# Varying an antibody Fv against the UNC5B ZU5 domain

Target, the ZU5 domain of the mouse netrin receptor UNC5B: SSVSGTFGCLGGRLSLPGTGVSLLVPNGAIPQGKFYDLYLHINKAESTLPLSEGSQTVLSPSVTCGPTGLLLCRPVVLTVPHCAEVIAGDWIFQLKTQAHQGHWEEVVTLDEETLNTPCYCQLEAKSCHILLDQLGTYVFMGES

Starting Fv: VH: EVTLKESGPALVKPTQTLTLTCTFSGFSLTSGLDGIGWIRQPPGKALEWLANINYRDVKRYNPSLKNRLTISKDTSKNQVVLTMTNMDPVDTATYYCAREYFLFFIVWGQGTMVTVSS VL: DIQMTQSPSSLSASVGDRVTITCLASEDLGPLVAWYQQKPGKAPKLLIYAAKNLESGVPSRFSGSGSGTDYTLTISSLQPEDFATYYCQQAYSVHYTFGGGTKVEIK

Folding the sequences together gives this model.
């Protein structure tokens, strides 16, 4: 499923109904005088997920917010559901993003977050809010 | 260690222009999400955001003080300068600069008290 | 401008008490809220960012909660060093606004 909308400097919200996936565009994230068509899409193809290695488990859908690489003046908030509480265990959450060549890179490990990391995550029981400066494709992995 | 220090006059007469300098060290501005903001606090009163400037020179100002404020930066000196015109006794406050990262003021200077009196 | 209504403006509590401070925003902020602690004569210090995330070095007795327009800072077991004024701040708008502050006094 996917959704799109046109946003300017006043920002707004883009939601995928019934999925728990949404994108919040704060006031000022888009420059004054500019309008962008933003989109939000849940990737369903198995090939769009990172390979599970060792103790890593996919804990969320893979979500694309775009246009990929759009330059933002302020971070946006991507909300993604996760299933960590449904799957028993103490999880270390890792946020991964998909590079241009299609391989996955780690953005941050939630336990190792600092004020200097490239994003911040607010973890809740069934969802995560991700403050991002770059639109793209994201997924949460867990390690137990 | 990340530090910020405010400098400028402790006393300003009404109608004069206040110029404050924030000198920072221990970090460099690296993205549009990294910047310096100015916040003031009148004695015994709440915090009030004044202005900020980011790495890409995007400047934002408190609309209630529009036309009185100018913010600029000198990256070669690690300095950000705030100018506030037409000072009035109600502008008496402690003025803080702070590092803004990802929308939040993560490190604050110790502040400088500015008194506006005739 | 987004108005942040912080309550209470002051409170007195005993060591060990649970303290709750609230901020009501005039519009939905997402998680774009911070909480600051300011001790007398000192600069503010970031406690909570993005509504619920604890800044490094902040004791675990501090927590943030809330969504939409309603946000809360909680101190689960008040300590003598928690005597301070607390401020919320919205970051949704480029025109940042702070709550009016809550002064916490220890009995």
């Amino acid at each position: 499923s996917s959704v799109s909308g046109t946003f300017g400097c006043l920002g707004g919200r883009l939601s995928l109904p019934g999925t728990g996936v949404s994108l919040l565009v704060p006031n000022g994230a888009i420059p004054q005088g500019k309008f962008y068509d933003l989109y939000l899409h849940i990737n369903k193809a198995e090939s769009t997920l990172p390979l599970s290695e060792g103790s890593q488990t996919v804990l969320s859908p893979s979500v694309t917010c775009g246009p990929t690489g759009l330059l933002l003046c302020r971070p946006v908030v991507l909300t993604v559901p996760h299933c960590a509480e449904v799957i028993a265990g103490d999880w270390i959450f890792q946020l991964k993003t998909q590079a241009h060549q299609g391989h996955w890179e780690e953005v941050v490990t939630l336990d190792e977050e600092t004020l200097n990391t490239p994003c911040y995550c607010q973890l809740e029981a069934k969802s995560c809010h991700i403050l991002l400066d770059q639109l793209g494709t994201y997924v949460f992995m867990g390690e137990s | 260690e990340v530090t910020l220090k405010e400098s400028g006059p402790a006393l300003v007469k009404p109608t004069q222009t206040l110029t404050l300098t924030c000198t920072f060290s221990g970090f460099s501005l690296t993205s549009g999400l990294d910047g310096i903001g100015w916040i003031r606090q009148p004695p015994g009163k709440a915090l009030e955001w004044l202005a900020n400037i980011n790495y890409r020179d995007v400047k934002r100002y408190n609309p209630s003080l529009k036309n009185r404020l100018t913010i600029s930066k000198d990256t070669s000196k690690n300095q950000v300068v705030l100018t506030m015109t037409n000072m009035d006794p109600v502008d008496t406050a402690t003025y803080y600069c702070a590092r803004e990262y990802f929308l939040f003021f993560i490190v604050w200077g110790q502040g400088t008290m500015v008194t506006v009196s005739s | 401008d987004i108005q942040m209504t912080q309550s209470p403006s002051s409170l007195s509590a005993s060591v060990g008490d649970r303290v709750t401070i609230t901020c009501l925003a005039s519009e939905d902020l997402g998680p774009l809220v911070a909480w600051y602690q300011q001790k007398p004569g000192k600069a503010p210090k970031l406690l909570i960012y993005a509504a619920k995330n604890l800044e490094s070095g902040v004791p675990s007795r501090f927590s943030g909660s809330g969504s939409g327009t309603d946000y809360t800072l909680t101190i689960s077991s008040l300590q003598p060093e928690d005597f301070a004024t607390y401020y919320c701040q919205q970051a949704y708008s480029v025109h940042y606004t702070f709550g009016g502050g809550t002064k916490v006094e220890i009995k």

The site combined a nonpolar surface (L24, P26, P75, V77, Y120, L131) with a loop carrying L115 and several charged residues, including R13, R74, E124 and D133. All structures and outcomes here were computed predictions, not experimental measurements.

Numbering is sequential along each chain. Binder residues are marked heavy-chain or light-chain, and unmarked residues are the target's. Each variant was made from the best design so far, the incumbent.

## Variant 1

With light-chain Y to L at position 92, the modelled complex seemed far more tightly bound, and this became the incumbent. Leucine kept the P26 contact and the backbone hydrogen bond to R74, while L24 packing and hydrogen bonds to N27 disappeared. These losses did not explain the gain; perhaps the smaller side chain fitted more easily.

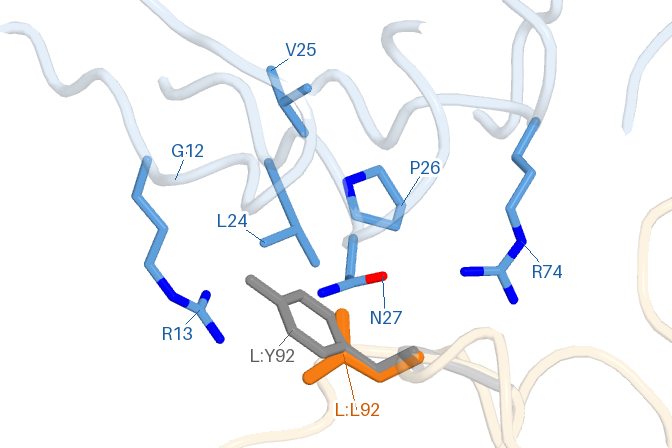
Light-chain Y to L at position 92, with the old side chain gray, the new one orange, and target residues including L24, P26, N27 and R74 blue. Throughout, dashed lines are the polar contacts of just the one model drawn; the discussion ignores those that don't recur across predictions.

## Variant 2

For heavy-chain L to E at position 33, with light-chain Y to L at 49 and S to Q at 93, expected binding was on par with the incumbent, which stayed. The glutamate lost R74 and P75 and sat near the like-charged D133. The leucine lost E113 and L115, and the glutamine lacked the backbone bond to R74. New hydrogen bonds elsewhere, to D133 and L115, may have compensated.

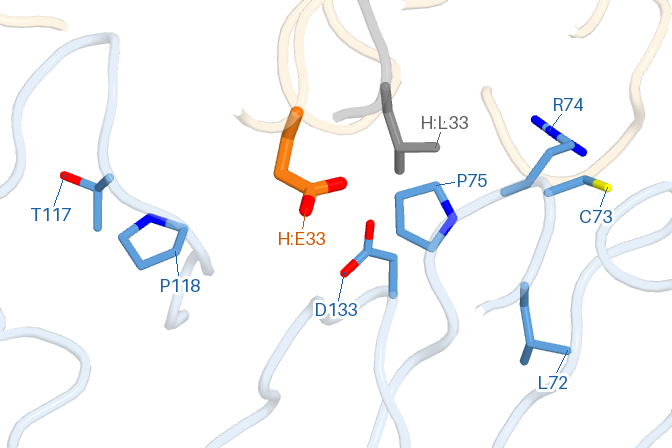
Heavy-chain L to E at position 33, beside R74, P75, P118 and D133.

## Variant 3

With heavy-chain F to R at position 102, plus light-chain D to I at 28 and N to I at 53, the binder was predicted to hold the target less firmly. Arginine traded broad nonpolar packing, including P75 and L131, for hydrogen bonds and a D133 salt bridge. The isoleucines removed the R13 salt bridge and hydrogen bonds to E113 and C121. Any of these could have been costly, and none was kept.

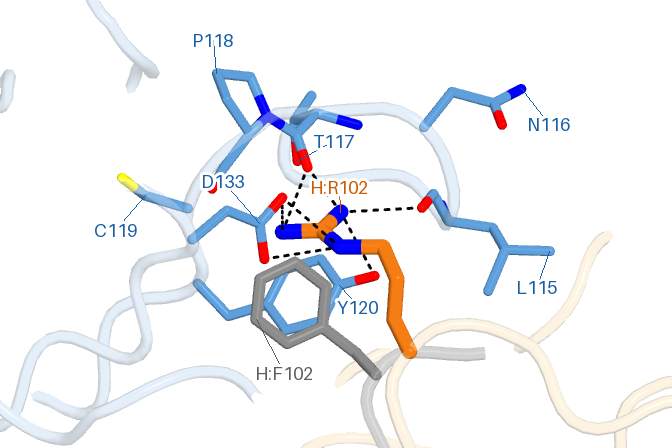
Heavy-chain F to R at position 102, with L115, P118, Y120 and D133.

## Variant 4

The takeaway for light-chain L to F at position 92: predicted binding deteriorated sharply, so leucine stayed. The ring added contact with L24, but the heavy-chain CDR3 lost contacts with L131 and L132. Since tyrosine had also fared poorly, an aromatic ring here probably disturbed the wider fit.

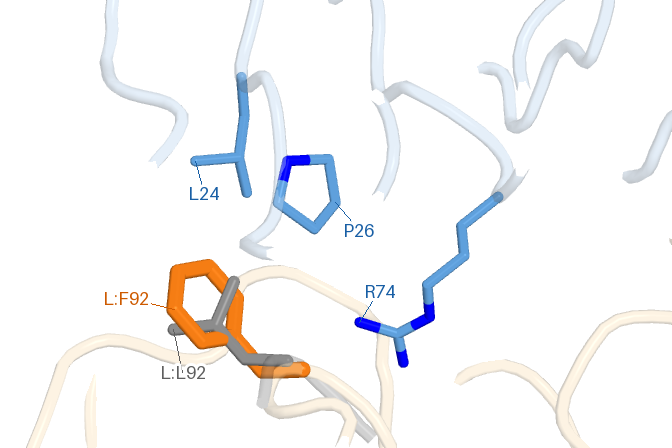
Light-chain L to F at position 92, near L24, P26 and R74.

## Variant 5

With light-chain N to F at position 53, the modelled complex seemed more loosely bound, and the change was dropped. Phenylalanine lay against E113, Y120 and C121 but could not reproduce asparagine's hydrogen bonds to E113 and the C121 backbone. This suggested that the spot suited a polar side chain.

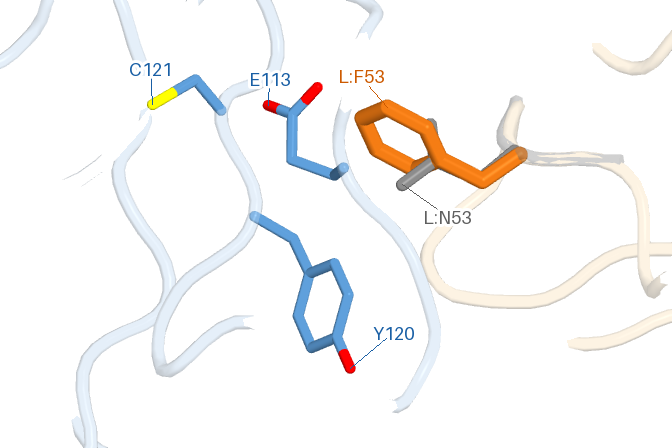
Light-chain N to F at position 53, with the old binder overlaid on the new pose beside E113, Y120 and C121.

## Variant 6

For heavy-chain Y to R at position 101 and L to F at 103, with light-chain E to Q at 55, expected binding roughly matched the incumbent's, and nothing was carried forward. Arginine gave up Y120 but hydrogen-bonded to the backbone from L115 to T117, and phenylalanine extended to P26 and L131. Possibly offsetting this, glutamine only grazed L115, and heavy-chain F102 lost P75 and L132.

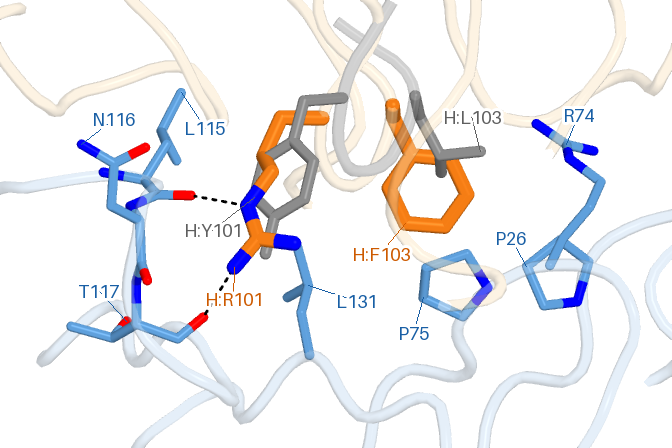
Heavy-chain Y to R at position 101 and L to F at 103, with R74, P75, L115, T117 and L131.

## Variant 7

With heavy-chain Y to R at position 101, plus light-chain P to I at 31 and S to N at 93, the binder was predicted to hold the target far more firmly and became the incumbent. Arginine again bonded to the L115 and T117 backbone. Isoleucine kept V77 and H129 but shed Q122 and L131. Asparagine exchanged a backbone bond to R74 for contact with N27, and light-chain L92 gained a backbone bond to N27. The arginine had brought no net gain in variant 6, so its companions apparently mattered.

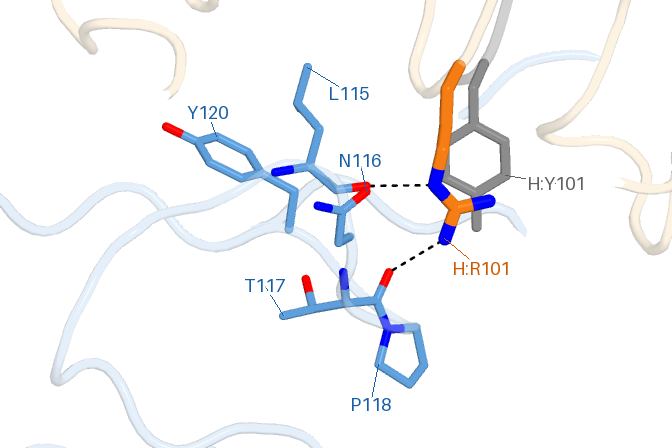
Heavy-chain Y to R at position 101, beside L115, T117 and Y120.

## Variant 8

The takeaway for heavy-chain N to E at position 54 and R to F at 60, with light-chain N to T at 53: predicted binding improved, and all were kept. Phenylalanine replaced a hydrogen bond to the G28 backbone with packing against G28 and R74, perhaps also relieving repulsion between arginines. Threonine preserved hydrogen bonds to Y120 and Q122, though not to E113. Glutamate, like its predecessor, hardly reached C73.

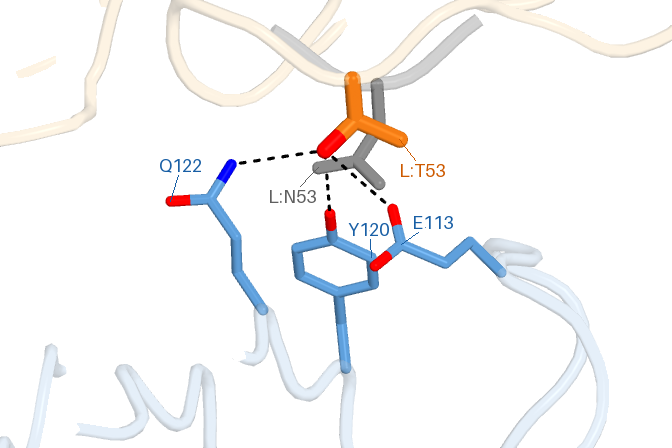
Light-chain N to T at position 53, among E113, Y120 and Q122.

## Variant 9

With heavy-chain L to A at position 33, plus light-chain V to A at 94 and Y to F at 96, the modelled complex seemed slightly more loosely bound, so the incumbent stood. The alanines reduced packing against P75, D133, N27 and G28, and phenylalanine lacked tyrosine's hydrogen bond to R74. New backbone bonds, including one to N27, may have softened the loss.

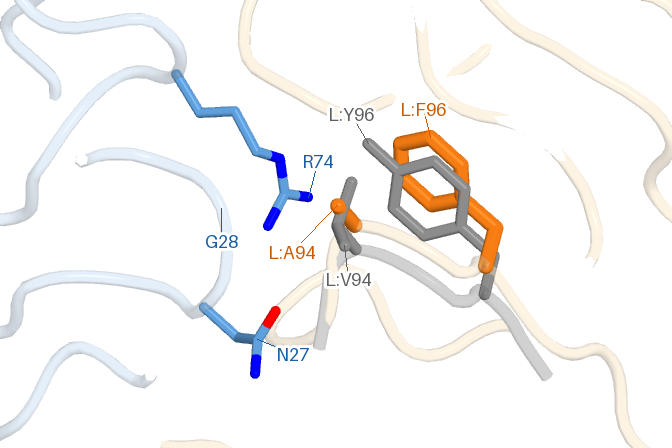
Light-chain V to A at position 94 and Y to F at 96, near N27, G28 and R74.

## Variant 10

For heavy-chain G to H at position 32 and F to E at 102, with light-chain L to I at 92, expected binding was weaker than the incumbent's, and the set was dropped. Histidine gained a hydrogen bond to D133, while isoleucine kept the backbone bonds but lost P26. Glutamate only skimmed L115, C119, Y120 and L131, where the ring had rested. Putting a charge at this nonpolar patch was a plausible cause.

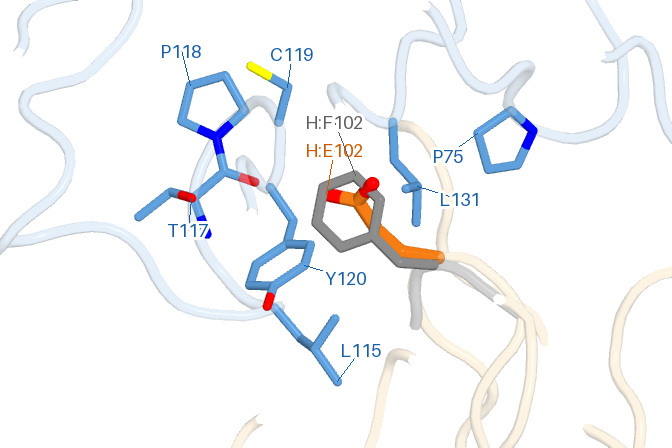
Heavy-chain F to E at position 102, with L115, C119, Y120 and L131.

## Variant 11

With light-chain L to F at position 29, Y to I at 49 and A to Y at 50, the binder was predicted to hold the target about as firmly, leaving the incumbent in place. Phenylalanine made little contact. Isoleucine lost Y120, and the new tyrosine reached L131 as heavy-chain F102 lost it, so packing seemed mostly redistributed.

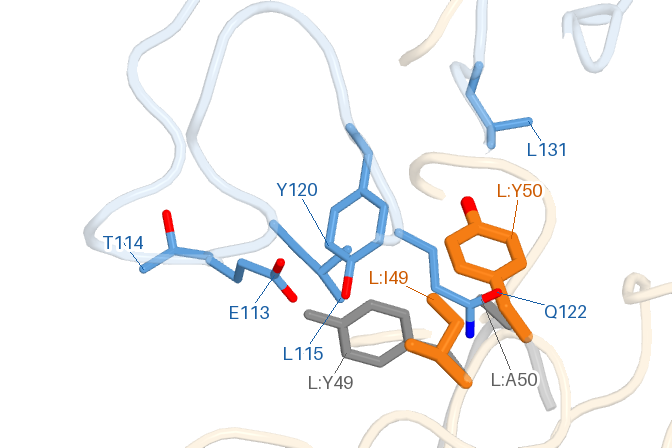
Light-chain Y to I at position 49 and A to Y at 50, beside L115, Y120, Q122 and L131.

## Variant 12

The takeaway for light-chain V to A at position 94: predicted binding held steady, and valine stayed. Alanine still touched R74 but no longer N27 or G28, suggesting that those contacts were dispensable or offset by shifts elsewhere.

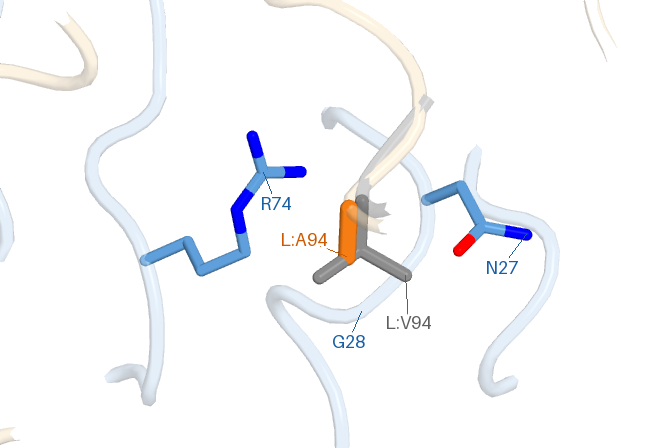
Light-chain V to A at position 94, with N27, G28 and R74.

## Variant 13

With light-chain N to S at position 93, the modelled complex seemed about as tightly bound, and the incumbent remained. Serine only brushed N27, where asparagine had packed. This reversal suggested that asparagine was not essential to the gain in variant 7.

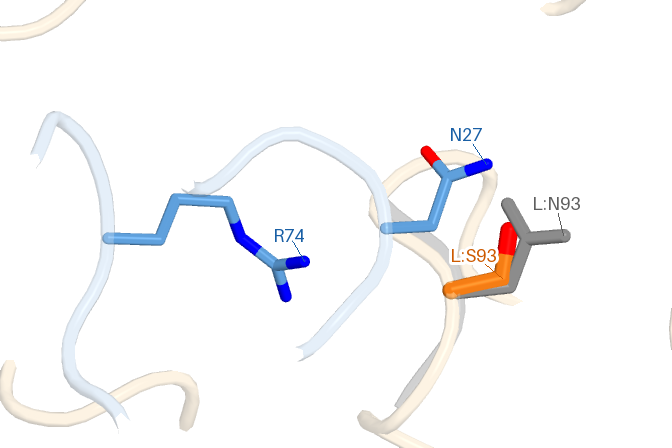
Light-chain N to S at position 93, near N27 and R74.

## Variant 14

For heavy-chain G to Y at position 32, R to V at 101 and F to E at 102, expected binding was weaker, and the incumbent stayed. Tyrosine added hydrogen bonds to the L72 and C73 backbone, but valine touched P118 and lost the bonds to L115 and T117. Glutamate did contact C119, Y120 and L131 this time, though probably at the cost of stripping water from its charge.

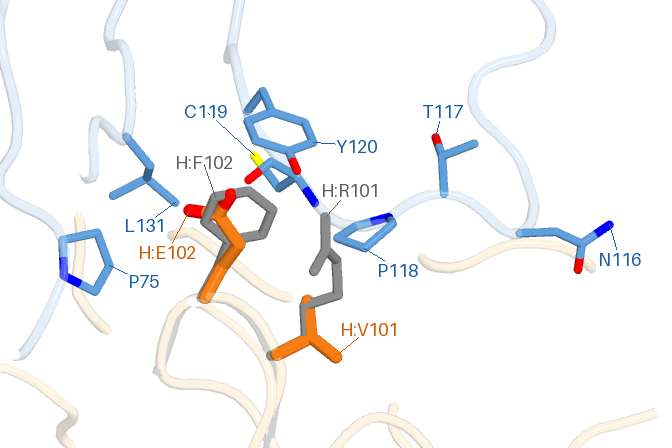
Heavy-chain R to V at position 101 and F to E at 102, with T117, P118, Y120 and L131.

## Variant 15

With heavy-chain Y to L at position 55, the binder was predicted to hold the target about as firmly, and the change was not kept. Neither side chain made lasting contact with the target, which likely explained the indifference.

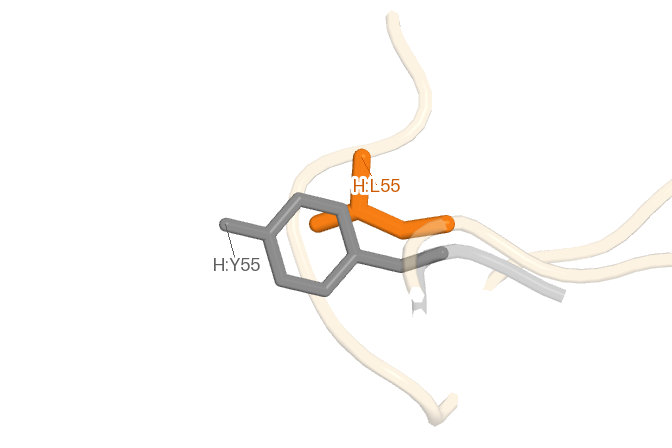
Heavy-chain Y to L at position 55, with no target residue near enough to draw.

## Variant 16

The takeaway for heavy-chain L to I at position 33, with light-chain I to L at 31 and A to S at 91: predicted binding held steady, so the incumbent stood. The new isoleucine kept D133 but lost P75, the leucine exchanged V77 for L131, and serine preserved the backbone bond to R74. Together, these conservative changes appeared tolerated.

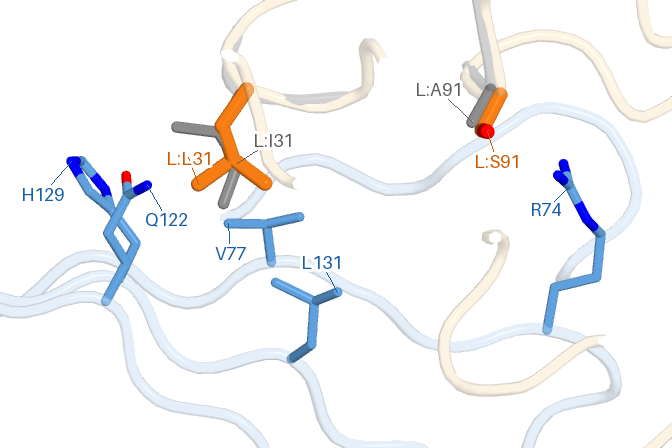
Light-chain I to L at position 31 and A to S at 91, beside R74, V77, H129 and L131.

## The best design and what the target favored

Variant 8, which also carried the changes from variants 1 and 7, was best overall, with predicted binding far stronger than the starting design's.

Final Fv: VH: EVTLKESGPALVKPTQTLTLTCTFSGFSLTSGLDGIGWIRQPPGKALEWLANIEYRDVKFYNPSLKNRLTISKDTSKNQVVLTMTNMDPVDTATYYCARERFLFFIVWGQGTMVTVSS VL: DIQMTQSPSSLSASVGDRVTITCLASEDLGILVAWYQQKPGKAPKLLIYAAKTLESGVPSRFSGSGSGTDYTLTISSLQPEDFATYYCQQALNVHYTFGGGTKVEIK

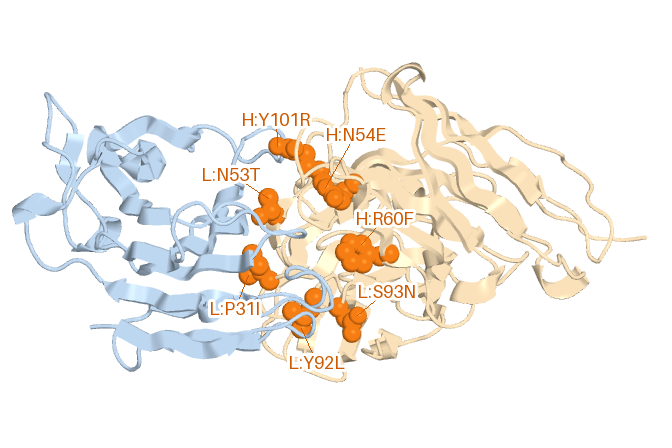
The final complex, with the target pale blue, the binder pale orange and the changed side chains as orange spheres.

Single changes gave the clearest lessons. The predictions favored leucine over an aromatic ring at light-chain 92, beside L24 and P26, and a small hydrogen-bonding residue over phenylalanine at light-chain 53, near E113 and Y120.

Less certainly, because the changes came in groups, they favored heavy-chain F102 on the Y120 and L131 patch, heavy-chain R101 bonding to the L115 loop backbone, and aliphatic light-chain I31 near H129. Aromatic heavy-chain F60 and light-chain Y96 around R74, and acidic light-chain D28 opposite R13, completed the preferred arrangement.

Heavy-chain 55 and light-chain 93 and 94 tolerated the single changes tried. The predictions argued against rings at light-chain 92 or 53 and a charge at heavy-chain 102, even where these brought new contacts.